The target was a VapC toxin family PIN domain ribonuclease.

Target sequence: MIVLDASALVEAITDLGDRGQQVREVMMGDGDWAMPAHGPTEVANALRGLRLARLTTDAEFHGQLALLQRMELVLFPVSPLLGRVADLAMNAAAYDAAYLALGEVLEARVLTIDRKLATVPGAHADVHVVPVG

Starting nanobody, numbered sequentially along the chain: QGQLVESGGGLVQPGGSLRLSCADAGDNVGRYIMAWYRQAPGKERELVARISTGGSTNYADFVKGRFTISRDNAKSTLYLQMNSLKPEDTAMYYCARVDISALRSGGGLYWGQGTRVTVSA

Predicted structure:
């Protein structure tokens, strides 16, 4: 089981940062994909941001949302994670901390494209950062 | 943030060339998707070119090989080389930084103040 950070999943769906294939290869190596329950909403909002910036077309945006809807994600309630989110609050925004907390609870690595997740003081999650290049 | 600073705009004759620069004093341009947009009077802002973190480039159809996006990571600077300029290229040109990691919360798109390009008929 791996925890998918929203940024990694956006890259896997869109490939706009040229890291999508690397993210997808890690995902194919472990078919159990976990997120906090609000994770798909964060992905959808990122896809909307790309569309508003005209980095994607309307057709691409709708296709990307349809793909997200069909993905077999294992979603976890956030309430049990809030104790760790609180412990990390001085060092990470709550939406980042939720992924780290889920990685700790599941003893699963967190897949991300965001280097900041790997350097959060007090976090114990195993963070796999897909490199820029 | 408002740390993107464009330069190199100006007045040029049709067929001329300009090189736009965008300095990012706050961060490394190689860590983000970087883009040039333009906005002509009375028109919507439109994508001109983008360069990914891996160096892949993409251009709007109207560019037709006339413009080249590039970056110098050591100088933290993005460039747009514009050749064979036409009167319809007259616009305010904006540098943008796209942080995929920040998009989920409604942020992640950061603009410069723009540089004016005028191609006189």
């Amino acid at each position: 089981m791996i925890v998918l950070d929203a940024s990694a999943l956006v890259e896997a769906i869109t490939d706009l940062g040229d890291r999508g294939q690397q993210v997808r290869e890690v995902m194919m190596g472990d078919g159990d994909w976990a997120m906090p329950a609000h994770g798909p909403t964060e992905v959808a909002n990122a896809l909307r941001g790309l569309r508003l910036a005209r980095l994607t077309t309307d057709a691409e945006f709708h296709g990307q949302l349809a793909l997200l809807q069909r993905m077999e994600l294992v979603l976890f309630p956030v309430s049990p994670l809030l104790g760790r989110v609180a412990d990390l609050a001085m060092n990470a925004a709550a939406y980042d901390a939720a992924y780290l907390a889920l990685g700790e609870v599941l003893e699963a690595r967190v897949l991300t494209i965001d280097r900041k997740l790997a350097t959060v003081p007090g976090a114990h999650a195993d963070v796999h950062v897909v490199p820029v290049g | 943030q408002g740390q993107l600073v464009e330069s190199g705009g100006g007045l040029v004759q049709p067929g001329g060339s300009l090189r736009l620069s965008c300095a990012d004093a706050g961060d490394n341009v190689g860590r983000y998707i970087m883009a040039w947009y333009r906005q002509a009077p009375g028109k919507e802002r439109e994508l001109v070119a983008r360069i990914s973190t891996g160096g892949s480039t993409n251009y709007a159809d109207f560019v037709k090989g006339r413009f080249t996006i590039s970056r110098d990571n050591a100088k933290s600077t993005l460039y747009l080389q514009m050749n064979s300029l036409k009167p319809e290229d007259t616009a305010m040109y904006y540098c943008a930084r796209v942080d995929i990691s920040a998009l989920r919360s409604g942020g992640g798109l950061y603009w410069g103040q723009g540089t004016r390009v005028t191609v006189s008929a």

Nothing here was measured; every structure and outcome is a computed prediction.

## Mutant 1: positions 30 and 31

The first mutant changed glycine 30 to aspartate and arginine 31 to glycine in the nanobody's CDR1. Gly30 had grazed target Val132, and Arg31 had sat near the similarly charged target Arg115. Swapped into the starting design, the pair did not appreciably alter predicted binding, so the start remained the baseline. Asp30 still only grazed Val132, and Gly31 made no lasting contact. Removing a possible repulsion was apparently not enough.

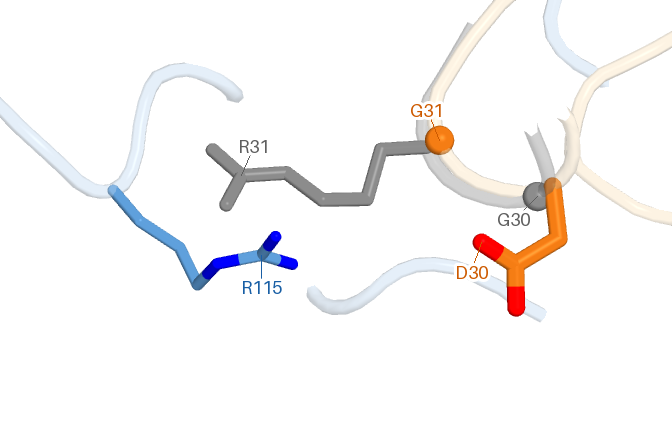
Glycine 30 to aspartate and arginine 31 to glycine, with old side chains gray, new ones orange and target Arg115 blue. Each close-up shows one of several predicted models, with close polar atoms joined by dashes; a bond that most other predictions lack is treated as absent in the text.

## Mutant 2: positions 103 and 104

In CDR3, leucine 103 went to isoleucine and arginine 104 to tyrosine. Leu103 had rested on target Ala46 and Leu50, while Arg104 had formed salt bridges with target Asp5 and Asp96 and touched Glu42 and Asn45. This variant was predicted to bind far worse and was dropped. It could not be placed reliably on the target. Losing a positive charge at an acidic patch was a plausible cause, though neither substitution was tested alone.

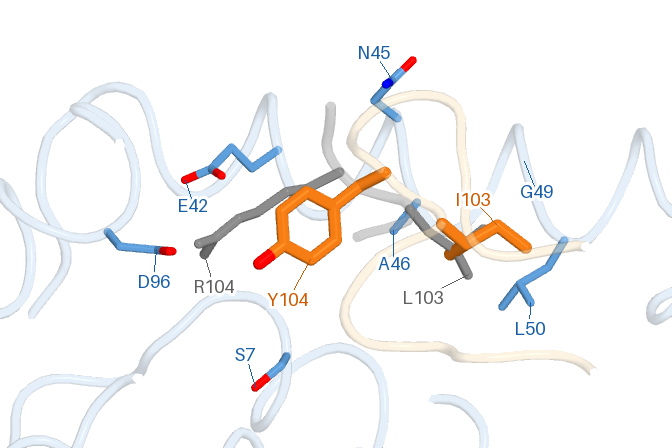
Leucine 103 to isoleucine and arginine 104 to tyrosine, with target Glu42, Ala46, Leu50 and Asp96.

## Mutant 3: position 101

Serine 101, which lay against target Asp114, went to tyrosine. Judged against the baseline, this conferred weaker predicted binding. Tyr101 kept that contact and hydrogen-bonded to target Asp96, so the contacts alone did not explain the loss.

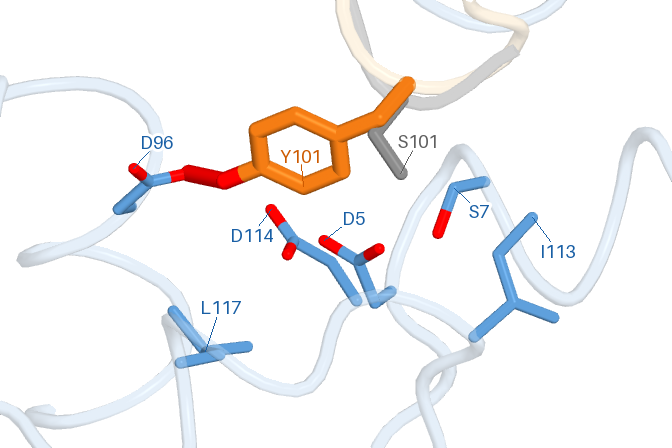
Serine 101 to tyrosine, with target Asp5, Asp96 and Asp114.

## Mutant 4: position 103

Leucine 103, the partner of target Ala46 and Leu50, went to asparagine. Introduced into the baseline, the change severely impaired modelled binding. No trustworthy pose emerged. Asparagine is close to leucine in size but polar, which suggested that this face of the target helix needed a hydrophobic partner.

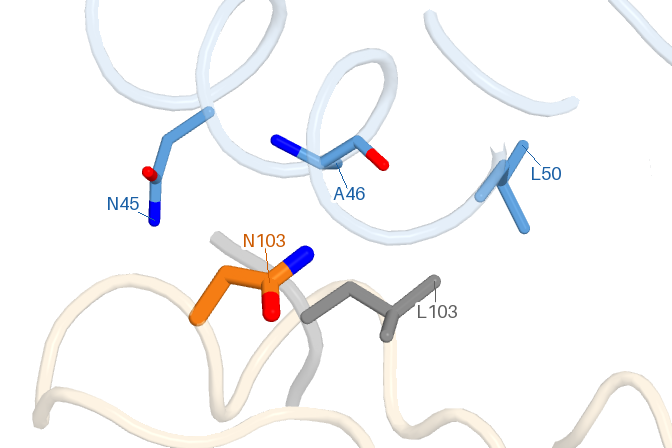
Leucine 103 to asparagine, with target Asn45, Ala46 and Leu50.

## Mutant 5: positions 50 and 106

Arginine 50 went to tyrosine in CDR2, and glycine 106 to leucine in CDR3. Arg50 had leaned on target Leu55, and Gly106 had brushed target Asn45. The variant was expected to bind worse. Tyr50 reached both Leu16 and Leu55 of the target, while Leu106 found no stable partner. Lost glycine flexibility might have mattered, but the contacts gave no clear reason.

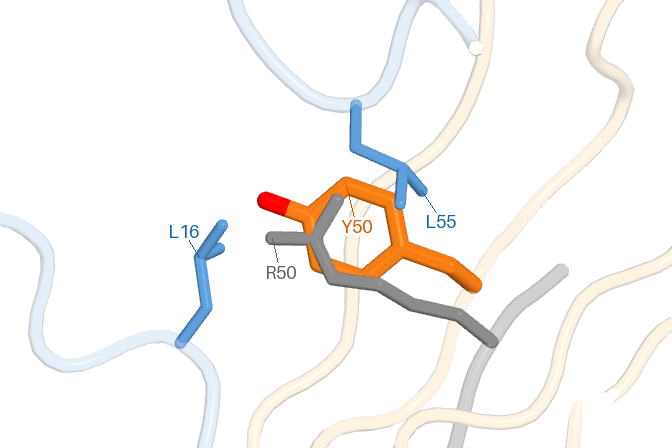
Arginine 50 to tyrosine, with target Leu16 and Leu55.

## Mutant 6: position 105

Serine 105 in CDR3, which only skimmed target Asn45 and Tyr95, went to tyrosine. Compared with the baseline, this conferred improved predicted binding, and the mutant became the new baseline. Tyr105 packed against target Glu42 and Tyr95 and hydrogen-bonded to Glu42, while binder Ser101 gained a hydrogen bond to target Asp114. The ring probably covered surface that serine could not reach, while still offering a hydroxyl to the acidic patch.

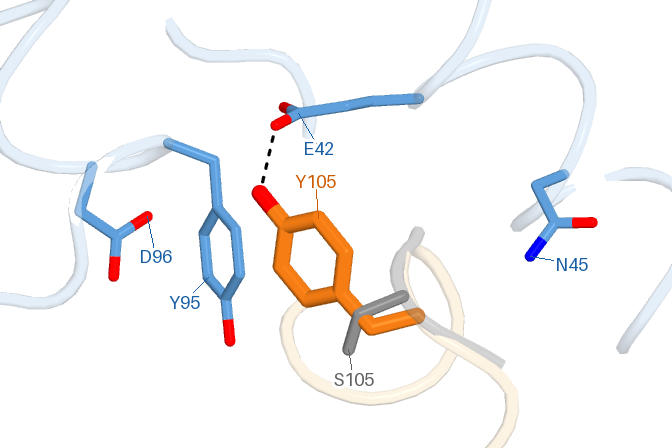
Serine 105 to tyrosine, with target Glu42, Asn45, Tyr95 and Asp96.

## Mutant 7: positions 50 and 53

In CDR2, arginine 50 went to glutamine and threonine 53 to isoleucine. In this baseline, Arg50 had touched target Leu55 and hydrogen-bonded to its backbone, and Thr53 had hydrogen-bonded to target Glu11. Swapped in together, the substitutions greatly impaired computed binding. Both hydrogen bonds vanished, leaving Gln50 against Leu55 and Ile53 against target Val132. Either lost bond could have contributed.

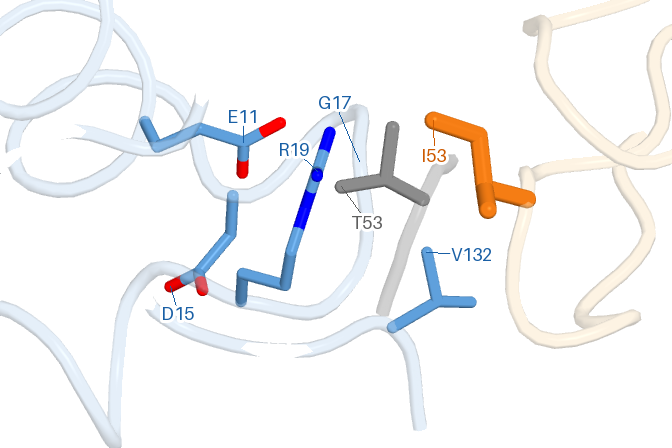
Threonine 53 to isoleucine, with target Glu11 and Val132.

## Mutant 8: position 103

Leucine 103, now nestled against target Ala46, Gly49 and Leu50, went to phenylalanine. The variant bound worse in the prediction. Phe103 kept those partners and added target Ala53, but other contacts disappeared, including binder Leu47 with target Leu55 and binder Ser101 with target Asp114. The bulkier ring likely disturbed the surrounding fit.

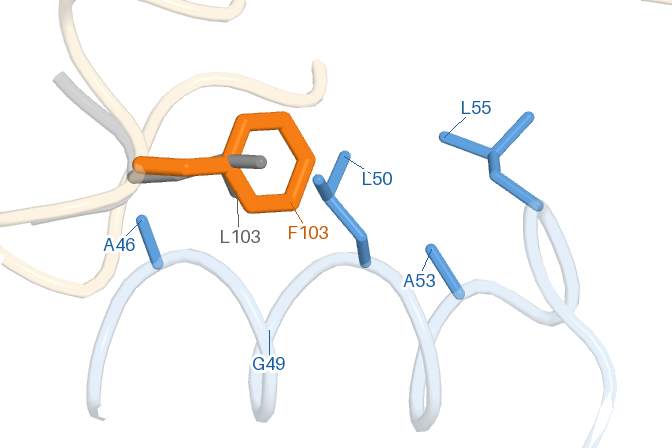
Leucine 103 to phenylalanine, with target Ala46, Gly49, Leu50 and Ala53.

## Mutant 9: position 52

Serine 52 in CDR2, hydrogen-bonded to target Asp15, went to histidine. Relative to the baseline, this conferred essentially no change in predicted binding and was not kept. His52 hydrogen-bonded to target Thr14 and lay against both Thr14 and Asp15, seemingly an even trade.

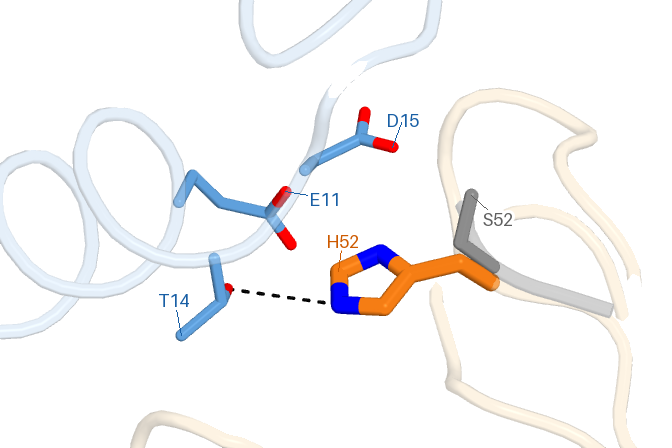
Serine 52 to histidine, with target Glu11, Thr14 and Asp15.

## Mutant 10: position 53

Threonine 53, the hydrogen-bond partner of target Glu11, went to lysine. Placed in the baseline, the substitution sharply impaired predicted binding. Rather than pairing with Glu11, Lys53 settled against target Gly17 and Arg19. Bringing two positive charges together probably compounded the loss of the hydrogen bond.

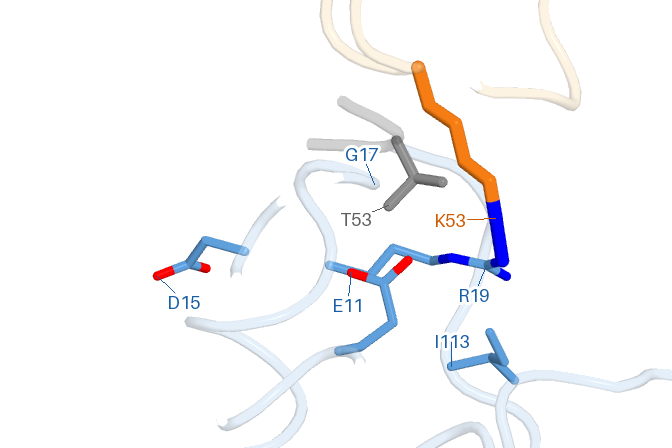
Threonine 53 to lysine, with target Glu11, Gly17 and Arg19.

## Mutant 11: positions 53 and 58

Threonine 53 went to serine and asparagine 58 to arginine. Thr53 had bonded to target Glu11, whereas Asn58, also in CDR2, had no consistent partner. This variant was predicted to bind better and became the baseline. Ser53 preserved the Glu11 bond, and Arg58 added a salt bridge with target Glu60 and a hydrogen bond to the backbone of target Leu55. Arginine's reach and charge offered a plausible explanation, but the two effects were not separated.

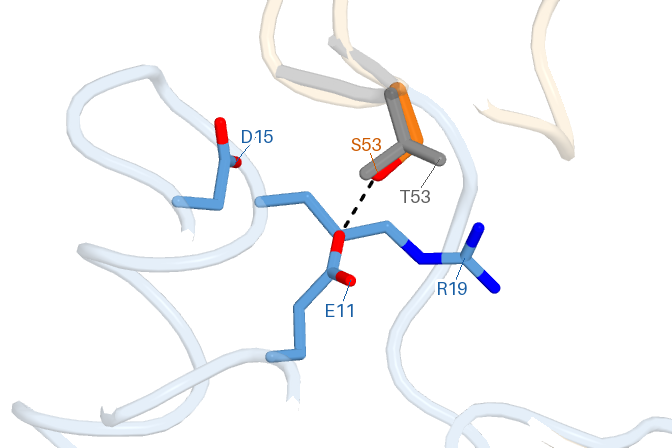
Threonine 53 to serine, with target Glu11, Asp15 and Arg19.

## Mutant 12: position 100

Isoleucine 100 in CDR3, seated on Ser7 and Val10 of a target helix, went to threonine. Judged against the baseline, this conferred diminished binding in the model. Thr100 made only glancing contacts, including with target Val10 and Ile113. It was probably too small and polar to fill this largely hydrophobic spot.

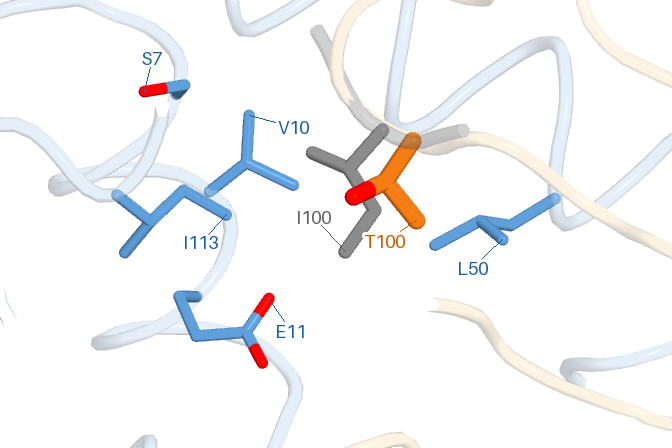
Isoleucine 100 to threonine, with target Ser7, Val10 and Ile113.

## Mutant 13: position 29

Valine 29 in CDR1, which had no persistent target contact, went to isoleucine. Swapped into the baseline, it left predicted binding about the same and was not carried forward. Ile29 did not engage the target either, which likely explained the indifference.

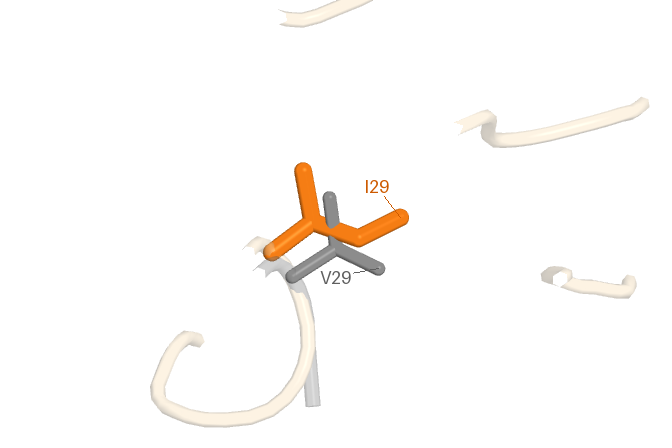
Valine 29 to isoleucine, with no target residue near enough to draw.

## Mutant 14: positions 54 and 100

Glycine 54 went to glutamine and isoleucine 100 to asparagine. The Gly54 backbone in CDR2 had hydrogen-bonded to target Asp15 and Asp18, and Ile100 had covered target Ser7 and Val10. The variant was computed to bind much worse. The nanobody shifted, with Gln54 resting on Asp18 and Asn100 touching target Ile113 and bonding to target Glu11, while binder Ser52, Ser53 and Ser101 lost their previous hydrogen bonds. A distorted CDR2 backbone, lost hydrophobic packing or both could have been responsible.

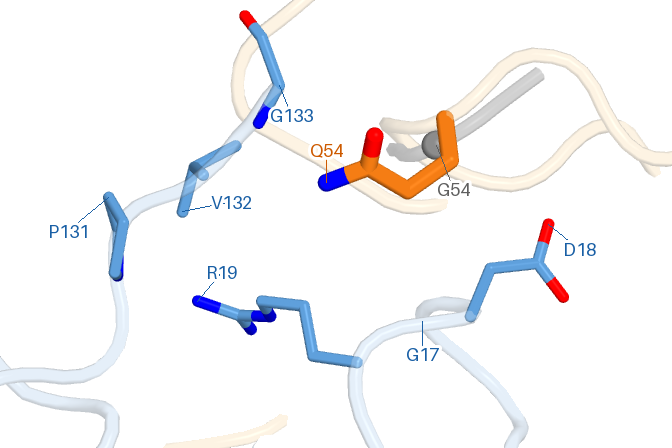
Glycine 54 to glutamine, with the old binder laid onto the new pose near target Gly17, Asp18 and Arg19.

## Mutant 15: position 53

Serine 53, bonded to target Glu11, went to tryptophan. Against the baseline, this conferred poorer predicted binding. Trp53 lay on target Val132 and Gly133 instead, and binder Gly54 lost its backbone hydrogen bonds. As with isoleucine and lysine, new packing apparently could not replace a small hydroxyl side chain facing Glu11.

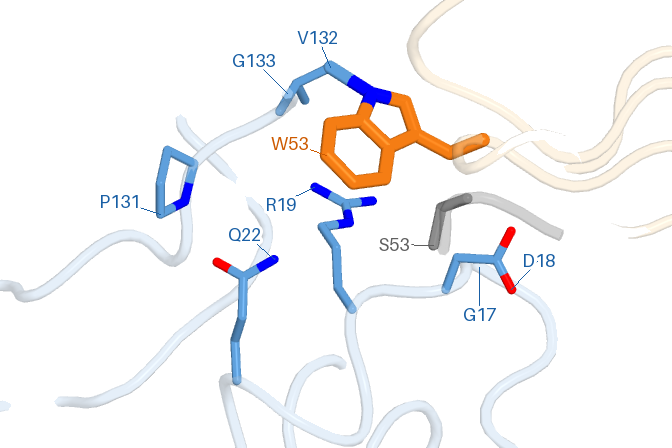
Serine 53 to tryptophan, with target Asp18, Val132 and Gly133.

## Mutant 16: position 31

Arginine 31 went to tyrosine. Its backbone had hydrogen-bonded to target Arg19, and its side chain had pressed against target Val132 and the like-charged Arg115. The variant was predicted to bind better and was kept. Tyr31 lost the backbone bond but retained both packing partners. It probably helped by removing repulsion while preserving packing, which glycine in the first mutant could not supply.

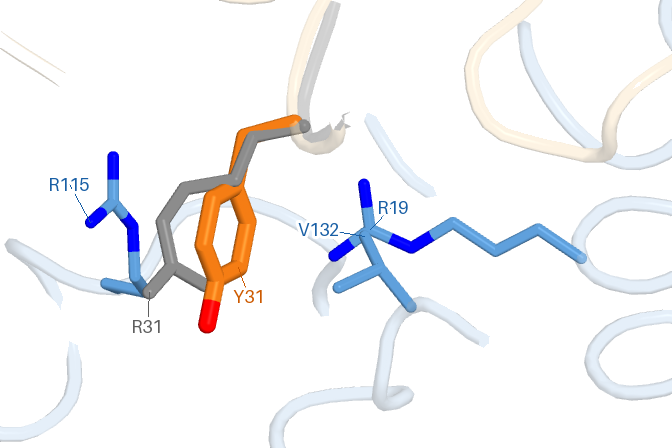
Arginine 31 to tyrosine, with target Arg19, Arg115 and Val132.

## What the predictions favored

The best design carried arginine 31 to tyrosine, threonine 53 to serine, asparagine 58 to arginine and serine 105 to tyrosine. It was predicted to bind far better than the start, with a confidently modelled interface.

Final sequence: QGQLVESGGGLVQPGGSLRLSCADAGDNVGYYIMAWYRQAPGKERELVARISSGGSTRYADFVKGRFTISRDNAKSTLYLQMNSLKPEDTAMYYCARVDISALRYGGGLYWGQGTRVTVSA

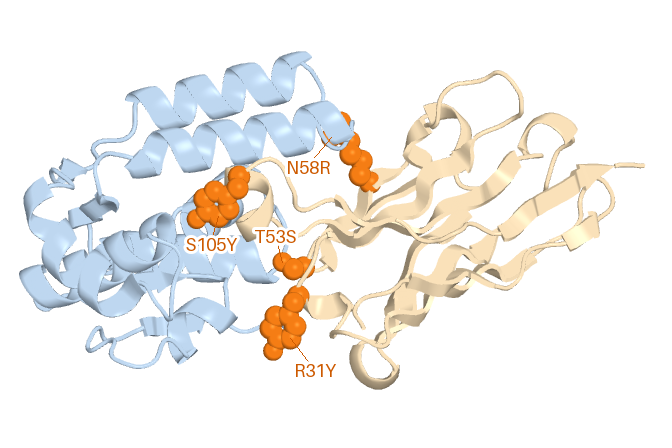
The final complex, with the target pale blue, the binder pale orange and side chains that differ from the start as orange spheres.

In CDR3, the predictions favored aliphatic side chains of the proper size: Ile100 against target Ser7, Val10 and Ile113, and Leu103 against target Ala46, Gly49 and Leu50. Beside them, positively charged Arg104 met target Asp5, Glu42 and Asp96, while aromatic Tyr105 lay on target Tyr95 and, in the final model, bonded to Asp96.

Elsewhere, they favored serine or threonine at binder position 53 for target Glu11, and an uncharged aromatic at 31 beside target Arg115. The best design also paired binder Arg58 with target Glu60, kept binder Gly54 against the backbone of target Asp18, and surrounded target Leu55 with binder Leu47, Arg50 and Val98.

They disfavored polar replacements at binder positions 100 and 103, aromatic rings at 101 and 103, and hydrophobic, bulky or positive side chains at 53. Replacing binder Arg50, Gly54, Arg104 or Gly106 also looked risky, although each was changed only alongside another substitution.